The starting design was a 91-residue minibinder modelled against an apicomplexan ubiquitin fusion degradation protein, annotated as containing UFD1 N-terminal subdomain 2. The target sequence may cover only one domain.

Target: MMQQLCLKEGDIVRVTSISLPKGTFVKLKPCSKDFMELSNHRTVLETALRNYATLTIGDNIVIHYLGKTYEIKIVDLKPAFACTIIETDVEVEFEEPFESKHNND

Starting design: SPNYMPREEQILLLAALARREGRRRGVNASDLTLEVLRLIPPSGERPYPEIRLRVAFYEPREPGEDPEGEEPLYTMDMTVSYLDMLRLRNN

Backbone model:
């Protein structure tokens, strides 16, 4: 069973954003509809993403904007499960928010 | 399930899980160190080993910079199951 682990007690490993492959595509799912109700949500996200060094599938992007906090789940990422986005062009796609059954026009 | 994961992939999965826990605690940093404090074998009917980690988060650096005496932004301990790593990989 311990054969599955490739790490040993006392190992110290440095993980930096620059060691990851460059991301080209990310699919995002907002944790609530509140983010999608912002008229400028794409601009807010794009600004926030430029401050992020790495993305990982299953993580949340946390955005603080105008005194509120929004969480957005990373549900897909190319070319790997973790990527650097420093100095990259990343294509962004949104899924419906987790609370999408309340659809207000 | 006993899926093989190479060491580099395990390190990246552990780092991703550490970043997620750090964000939950209010830490927004992506550079980190992982120190393996303890390997916890499966016991009884629990089929997956666990790793006790000390995680230290740092400010990002220019490539090639050597941070003599760098202090972390935040340090925490956490336990990660091999199952958590499999779930993240298979997402």
């Amino acid at each position: 069973m311990m054969q599955q682990l490739c790490l040993k007690e006392g190992d110290i490993v440095r993980v930096t954003s620059i060691s990851l492959p460059k991301g080209t595509f990310v699919k995002l799912k907002p944790c609530s509809k509140d983010f999608m109700e912002l008229s400028n949500h794409r601009t807010v996200l794009e600004t926030a993403l430029r401050n992020y060094a790495t993305l990982t599938i299953g993580d949340n992007i946390v955005i603080h904007y105008l005194g509120k906090t929004y969480e957005i789940k990373i549900v897909d990422l190319k070319p790997a499960f973790a990527c650097t986005i420093i100095e990259t062009d990343v294509e962004v796609e949104f899924e419906e928010p987790f609370e999408s059954k309340h659809n207000n026009d | 399930s006993p899926n093989y994961m190479p060491r580099e992939e395990q390190i990246l999965l552990l780092a991703a899980l550490a970043r997620r826990e750090g964000r939950r605690r209010g830490v927004n940093a992506s550079d980190l160190t992982l120190e393996v404090l303890r390997l916890i074998p499966p016991s009884g009917e629990r089929p997956y080993p666990e790793i006790r980690l000390r995680v230290a988060f740092y400010e990002p650096r220019e490539p090639g910079e050597d941070p003599e005496g760098e202090e972390p932004l935040y340090t925490m301990d956490m336990t990660v199951s091999y199952l958590d790593m499999l779930r993240l990989r298979n997402n």

All structures and binding effects here were computed, not measured, and may be mistaken.

The binder's first strand paired with a target strand, with backbone hydrogen bonds from binder L32, L34 and V36 to target V15, V13 and G10/D11, respectively. Its first helix lay alongside: R7 formed a salt bridge with target D11, Q10 hydrogen-bonded to the backbone of target Q4 and C6, and I11, L12, L13 and A15 covered target L7, V13, V15 and F81. Binder loop prolines and Y82 met the target's N-terminal segment. This design served as the first lead.

Variant 1 combined R19→W, N28→S, D31→E and R38→F, and was predicted to be neutral. On the first helix, W19 spread over target V15, T16, S17, L20 and T54, where arginine had made only glancing contact. Binder S28 hydrogen-bonded to the backbone of target N51, F38 leaned on target E9, and E31 traded a hydrogen bond to target S17 for a salt bridge with R14. The added contacts brought no net advantage, and the set was dropped.

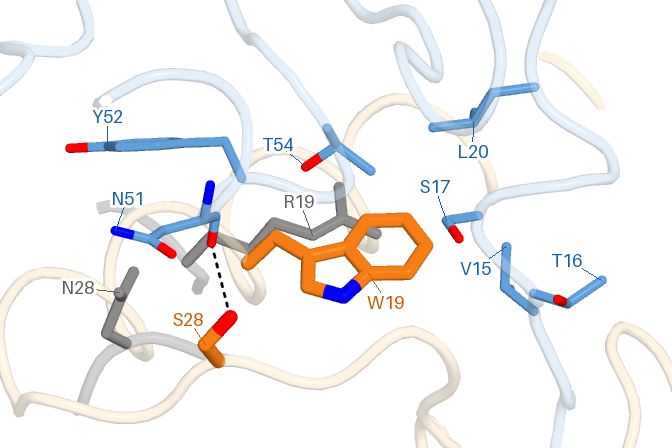
Binder R19→W and N28→S near target V15, L20, N51 and T54, with old side chains gray, new ones orange and target residues blue. Each close-up shows one of several predicted models, with close polar atoms joined by dashes; the text goes by what most predictions agree on, which may be fewer bonds.

Variant 2, L32→F in the first strand, left predicted affinity about level. Phenylalanine kept both the backbone hydrogen bond and the packing with target V15, while a few contacts lapsed elsewhere, including the bond from binder D31 to target S17. The ring found no new partner, and leucine stayed.

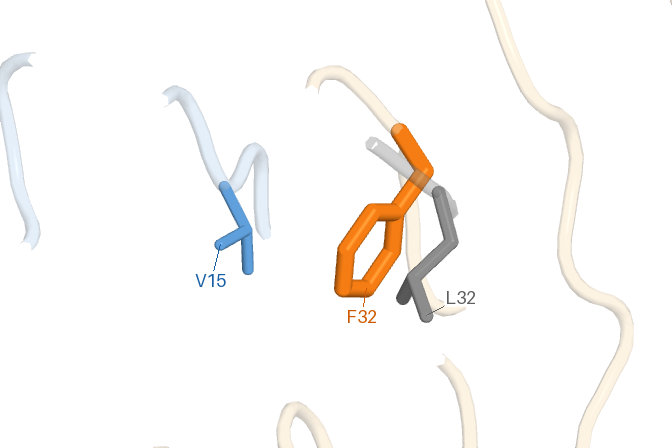
Binder L32→F beside target V15.

Variant 3 placed N91→I at the binder's C-terminus and tied with the current lead in the prediction. Asparagine had skimmed target I57, G58 and V75, whereas isoleucine settled against I57. One hydrophobic contact at a chain end apparently added too little, and it was not kept.

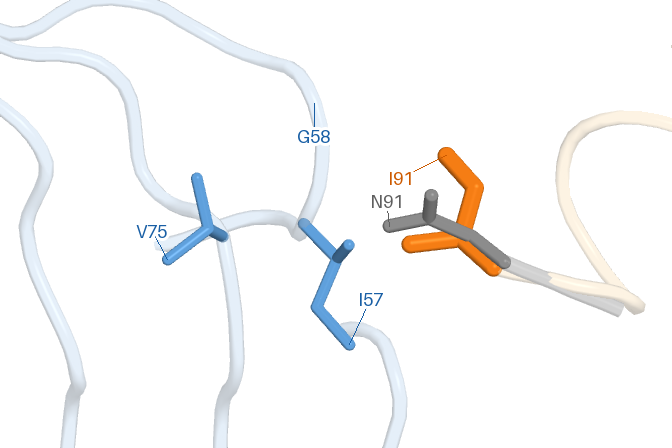
Binder N91→I with target I57, G58 and V75.

In variant 4, R23→T on the first helix was predicted to be neutral. Arginine had rested on target Y52, and the shorter threonine had no consistent partner, which suggested that the arginine contact contributed little. The lead was unchanged.

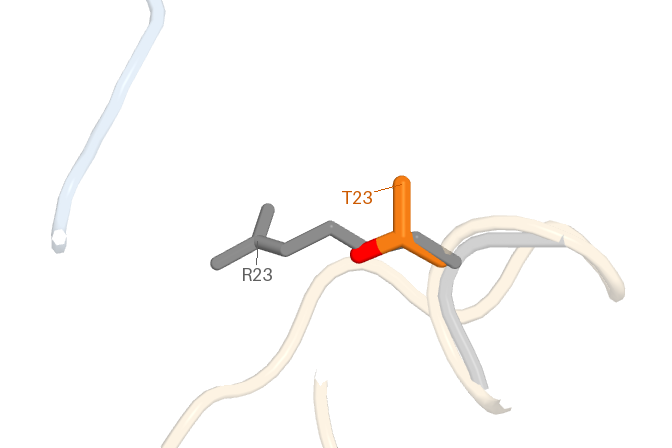
Binder R23→T, with the old binder superimposed on the new pose.

Variant 5 carried R19→K, R38→H, Y58→H and R61→T, and predicted affinity hardly moved. Binder K19 and H38 remained at the fringe of the interface, and H58 lay against target R14 as tyrosine had. T61 removed a positive charge near that same arginine. Any relief from repulsion was evidently small or offset by the other changes, and none was retained.

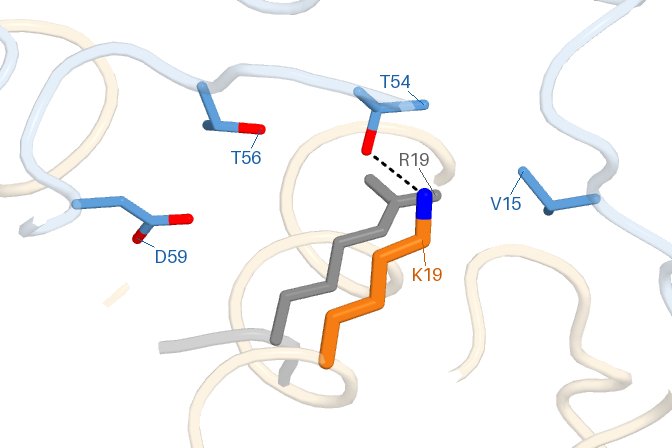
Binder R19→K near target V15, T54, T56 and D59.

Variant 6, with L12→I, R19→E, D31→S and L34→Q, came out behind in the prediction. In the lead, binder L12 contacted target F81, D31 engaged target T16 and S17, and L34 paired with target V13 through the backbone. The variant could not be placed reliably on the target, so its contacts offered no explanation and no single mutation could be blamed. It was discarded.

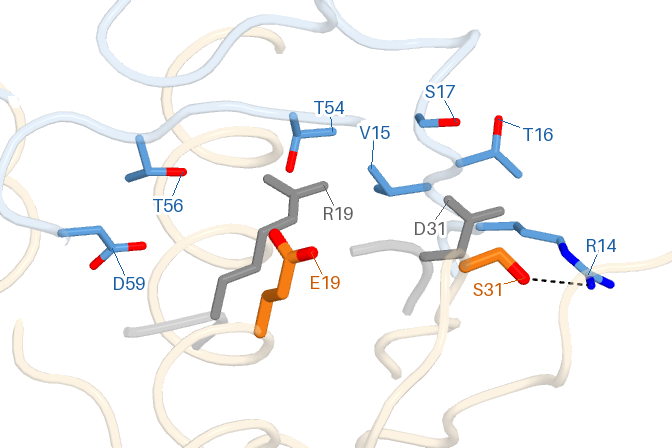
Binder D31→S and R19→E with target T16, S17, T54 and D59.

Variant 7 introduced P47→D in a loop, with no appreciable change in predicted affinity. Proline had made no lasting contact, and aspartate only brushed target M1. The position seemed too peripheral to matter much, and proline remained.

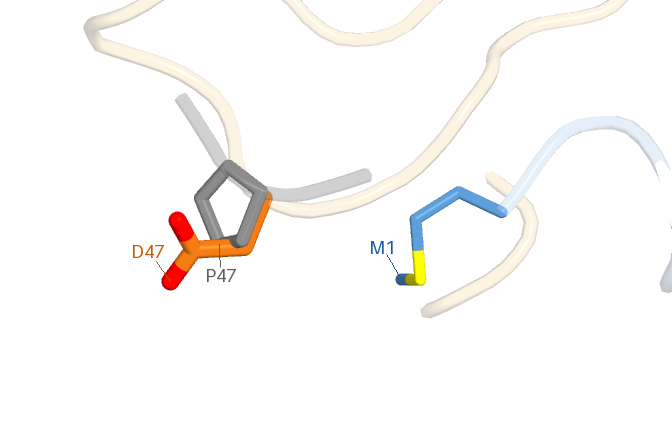
Binder P47→D next to target M1.

The loop mutation E70→Q, variant 8, was predicted to be neutral. Both side chains merely grazed target R14. The glutamate had formed no salt bridge there, which may be why removing its charge cost nothing evident. The current lead stood.

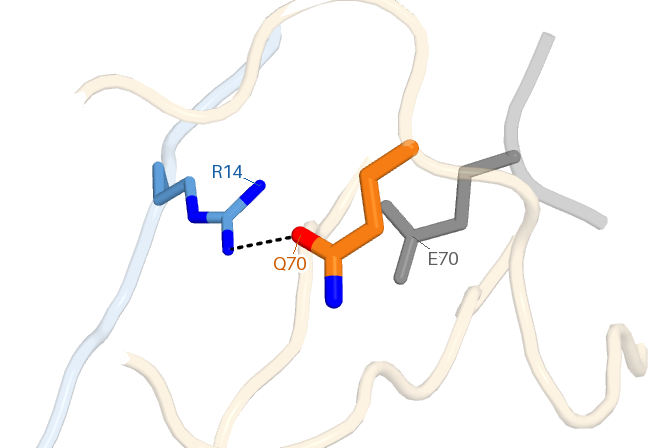
Binder E70→Q next to target R14.

With T33→S in the first strand, variant 9 came out even in the prediction. Serine still touched target R14, so threonine's extra methyl group appeared dispensable, although contacts with target Y52 and L7 slipped elsewhere. The mutation was not adopted.

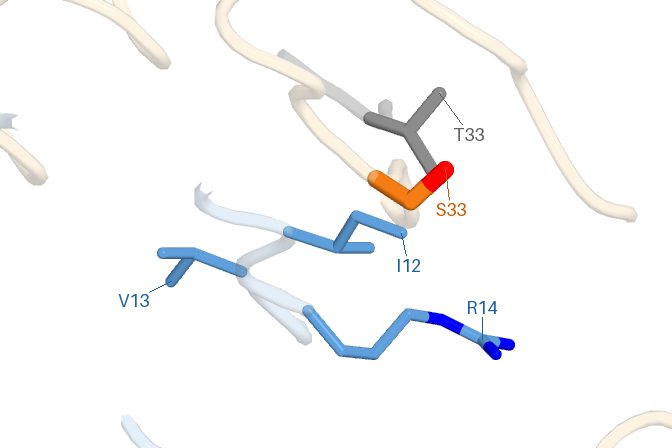
Binder T33→S across from target I12, V13 and R14.

Variant 10 brought together R19→I, R23→K, P49→N and I51→V, and predicted affinity held steady. Binder I19 sat clear of the target, while K23 exchanged packing on target Y52 for a salt bridge with D59. Binder N49 stayed on target L5 and added a backbone hydrogen bond to Q4, and V51 shifted from target L5 to L7. Gains and losses may have cancelled, and the starting design remained the lead.

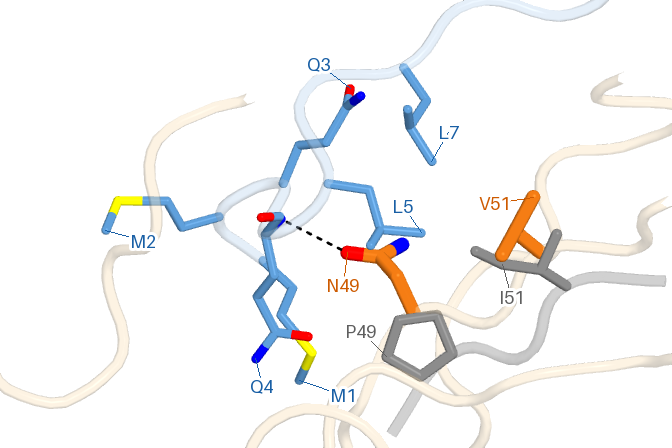
Binder P49→N and I51→V by the target's N-terminal segment, including Q4, L5 and L7.

Variant 11 combined R23→H, L34→E, E59→Q and N91→H, and came out far ahead in the prediction. H23 kept the contact with target Y52 and added packing and a hydrogen bond to D59, a dual role that suits a polar ring. H91 lay against target I57 and F81, where asparagine had hardly engaged. Binder E34 preserved the backbone bond to target V13, and Q59 lost a faint contact with target R14. Elsewhere, binder R7, A16 and R20 picked up target L7, F81 and the I57 backbone, respectively. Fuller coverage around target I57, D59 and F81 was a plausible cause, though no mutation was isolated. All four passed into the new lead.

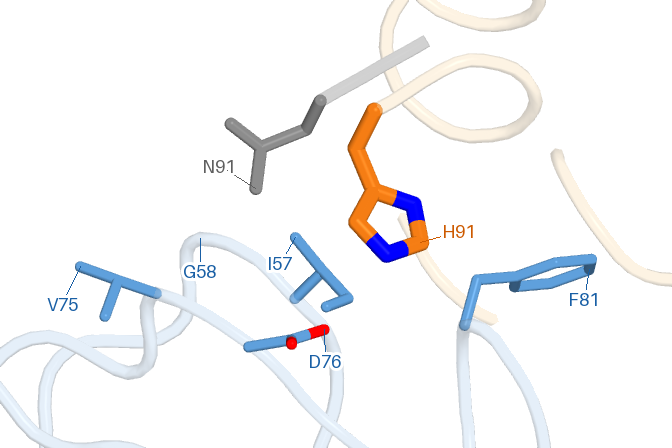
Binder N91→H among target I57, G58, V75, D76 and F81.

Variant 12 made L88→R in the second helix, and predicted affinity fell sharply. Leucine had nestled against target T56, I57 and F81, while arginine turned to G58 and formed a salt bridge with D59. Binder A16 also lost target F81, and R20 lost its bond to the target I57 backbone. The charge pair apparently could not replace the hydrophobic packing, so leucine was kept.

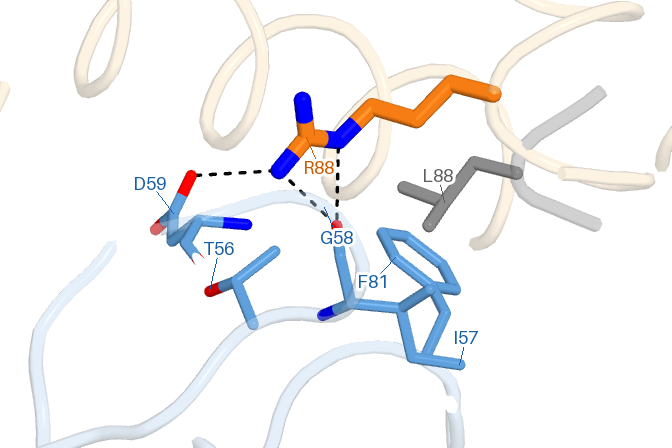
Binder L88→R with target T56, I57, G58, D59 and F81.

Variant 13, L13→F on the first helix, was predicted to be strongly deleterious. Both residues contacted target F81, but binder R20 no longer met target G58, and N28 lost its hydrogen bond to target N51. The bulkier ring may have nudged the helix, although the local contact alone did not explain so large a drop. The lead retained leucine.

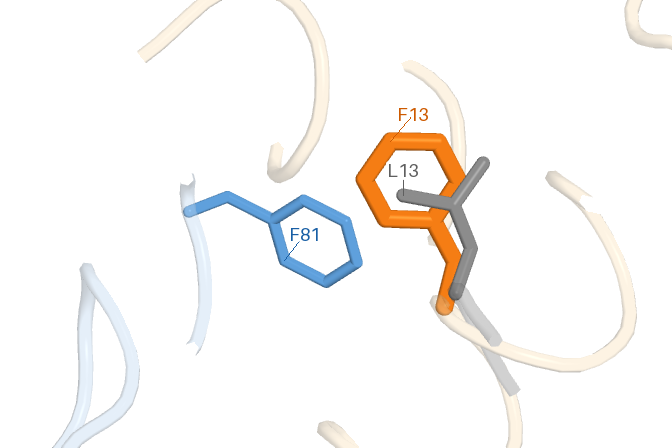
Binder L13→F beside target F81.

In variant 14, S30→G changed the loop before the first strand, and predicted affinity rose substantially. Serine had hydrogen-bonded to target S17, whereas glycine lay only loosely near V15, T16, S17, A53 and T54. Binder R20 gained contact with target T56, and R7 lost target L7. These contacts did not account for the gain, though glycine may have eased the turn or relieved crowding. This variant became the current lead.

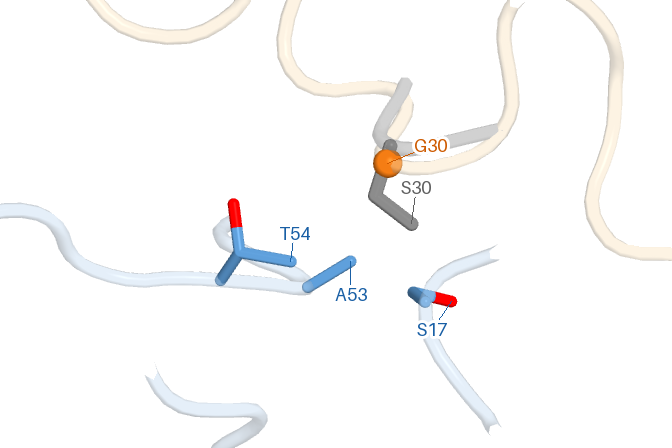
Binder S30→G near target S17, A53 and T54.

Variant 15 carried A15→K, R20→L, Y58→W and Y82→W, and finished far behind in the prediction. In the lead, the small A15 faced target V15, R20 ran along target T56 to D59, and the tyrosines met target R14 and Q4/L5. No dependable binding arrangement emerged for the variant. Forcing lysine against a valine, or losing the arginine's hydrogen bond, could have been costly, but the four effects were inseparable. None was carried forward.

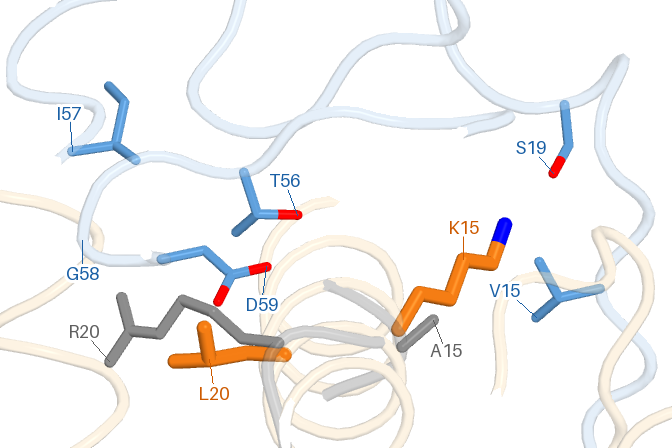
Binder R20→L and A15→K with target V15, T56, I57 and D59.

For variant 16, V36→H in the first strand, predicted affinity fell steeply. Valine had fitted against target K8, E9 and D11 while its backbone bonded to G10 and D11. The variant's placement was uncertain, so any explanation was tentative: a compact, beta-branched residue favors strand geometry and may fit this turn of the target better than a ring. Valine stayed.

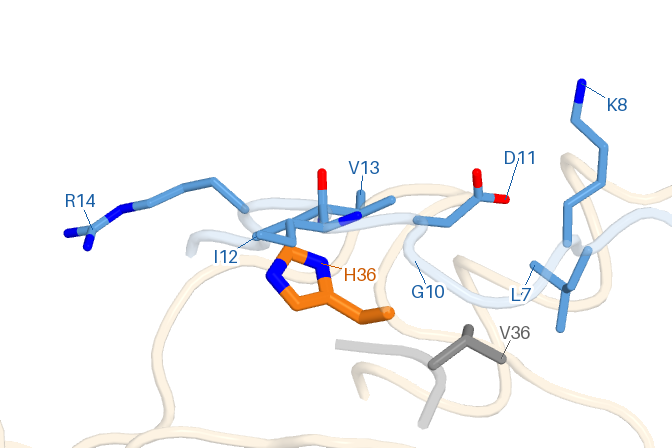
Binder V36→H, overlaid on the earlier design's pose, near target L7, K8, G10 and D11.

Variant 17, L39→E farther along that strand, was predicted to be neutral. Leucine had contacted target M2 and E9, with a backbone hydrogen bond to the latter. Glutamate instead lay against target K8 without forming a salt bridge. This end of the strand seemed to tolerate rearrangement, and the lead was unchanged.

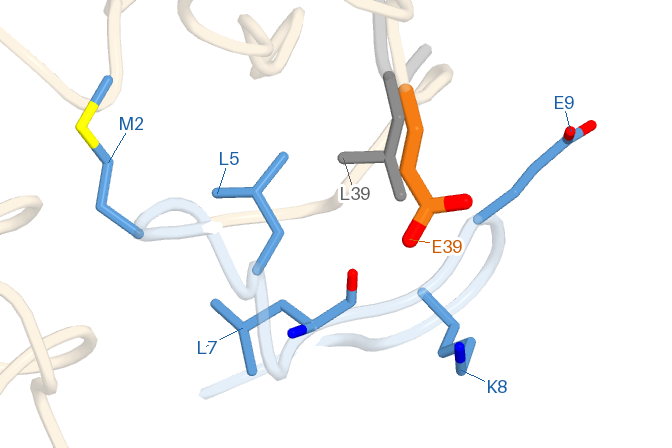
Binder L39→E with target M2, L5, L7, K8 and E9.

Variant 18 put P6→N just before the first helix and drew level with the current lead in the prediction. Either residue only skirted target C6. A new contact between binder L39 and target L5 made no evident difference, and the mutation was left out.

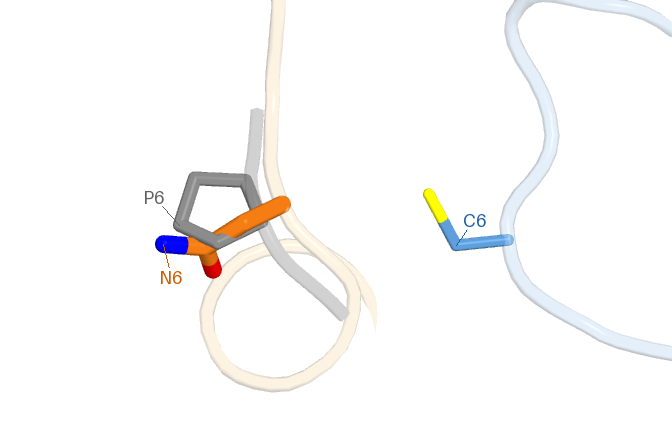
Binder P6→N beside target C6.

Variant 19, D31→S in the first strand, came out far behind in the prediction and was not kept. Aspartate had rested on target T16 and hydrogen-bonded to both the backbone and side chain of S17. Serine held only the bond to the backbone, and binder Y58 and H91 lost target R14 and F81, respectively. Glutamate had been tolerated here in variant 1, albeit among other mutations and on an earlier lead, so an acidic group with enough reach may be what mattered.

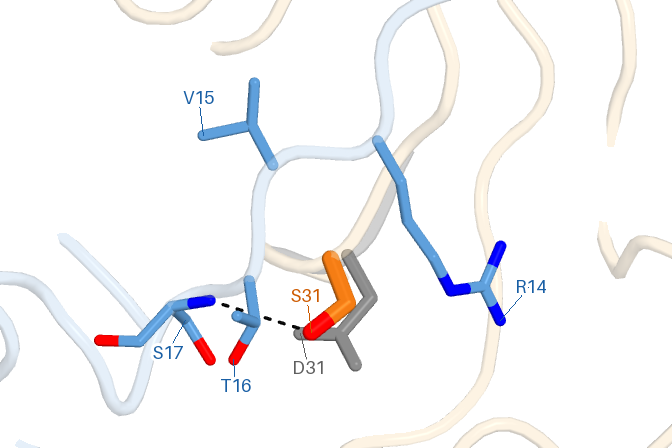
Binder D31→S with target R14, V15, T16 and S17.

The best design overall was variant 14, which carried R23→H, S30→G, L34→E, E59→Q and N91→H. It came out far ahead of the starting design in the prediction, with a confidently modelled interface.

Final design: SPNYMPREEQILLLAALARREGHRRGVNAGDLTEEVLRLIPPSGERPYPEIRLRVAFYQPREPGEDPEGEEPLYTMDMTVSYLDMLRLRNH

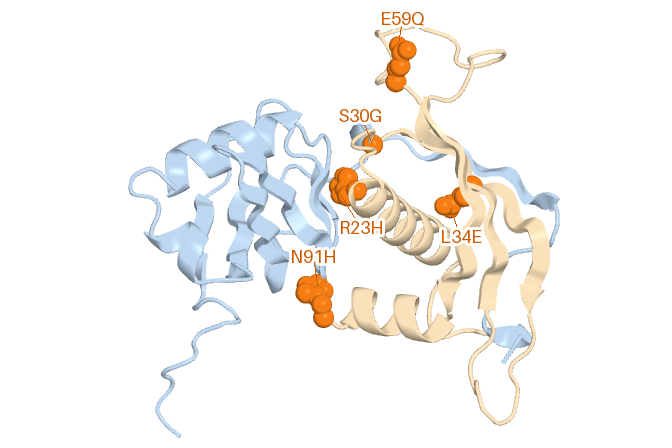
The whole final complex, with the target pale blue, the binder pale orange and side chains that differ from the start as orange spheres.

Taken together, the predictions favored a binder that paired a strand with target G10 to V15 and covered the neighboring surface with helices. Binder positions 32, 34 and 36 supplied the backbone pairing. Phenylalanine was tolerated at 32 and glutamate at 34, but valine was much preferred to histidine at 36. At the strand's entrance, the favored residues were glycine at 30 and aspartate at 31, facing target T16 and S17. Binder R7 and Q10 held polar contacts around target C6 in both the starting and final designs, though neither was varied.

Around target T56 to D59 and F81, the predictions favored leucine at binder 13 and 88. Histidines at 23 and 91 were supported only as part of a group, as were a small residue at 15 and a hydrogen-bonding arginine at 20. Changes at peripheral binder positions 6, 47 and 70, or to the charges near target R14, offered little. The mutations to avoid, by these predictions, were those that put a ring at 13 or 36, shortened the acid at 31 to serine, or traded hydrophobic packing at 88 for a salt bridge.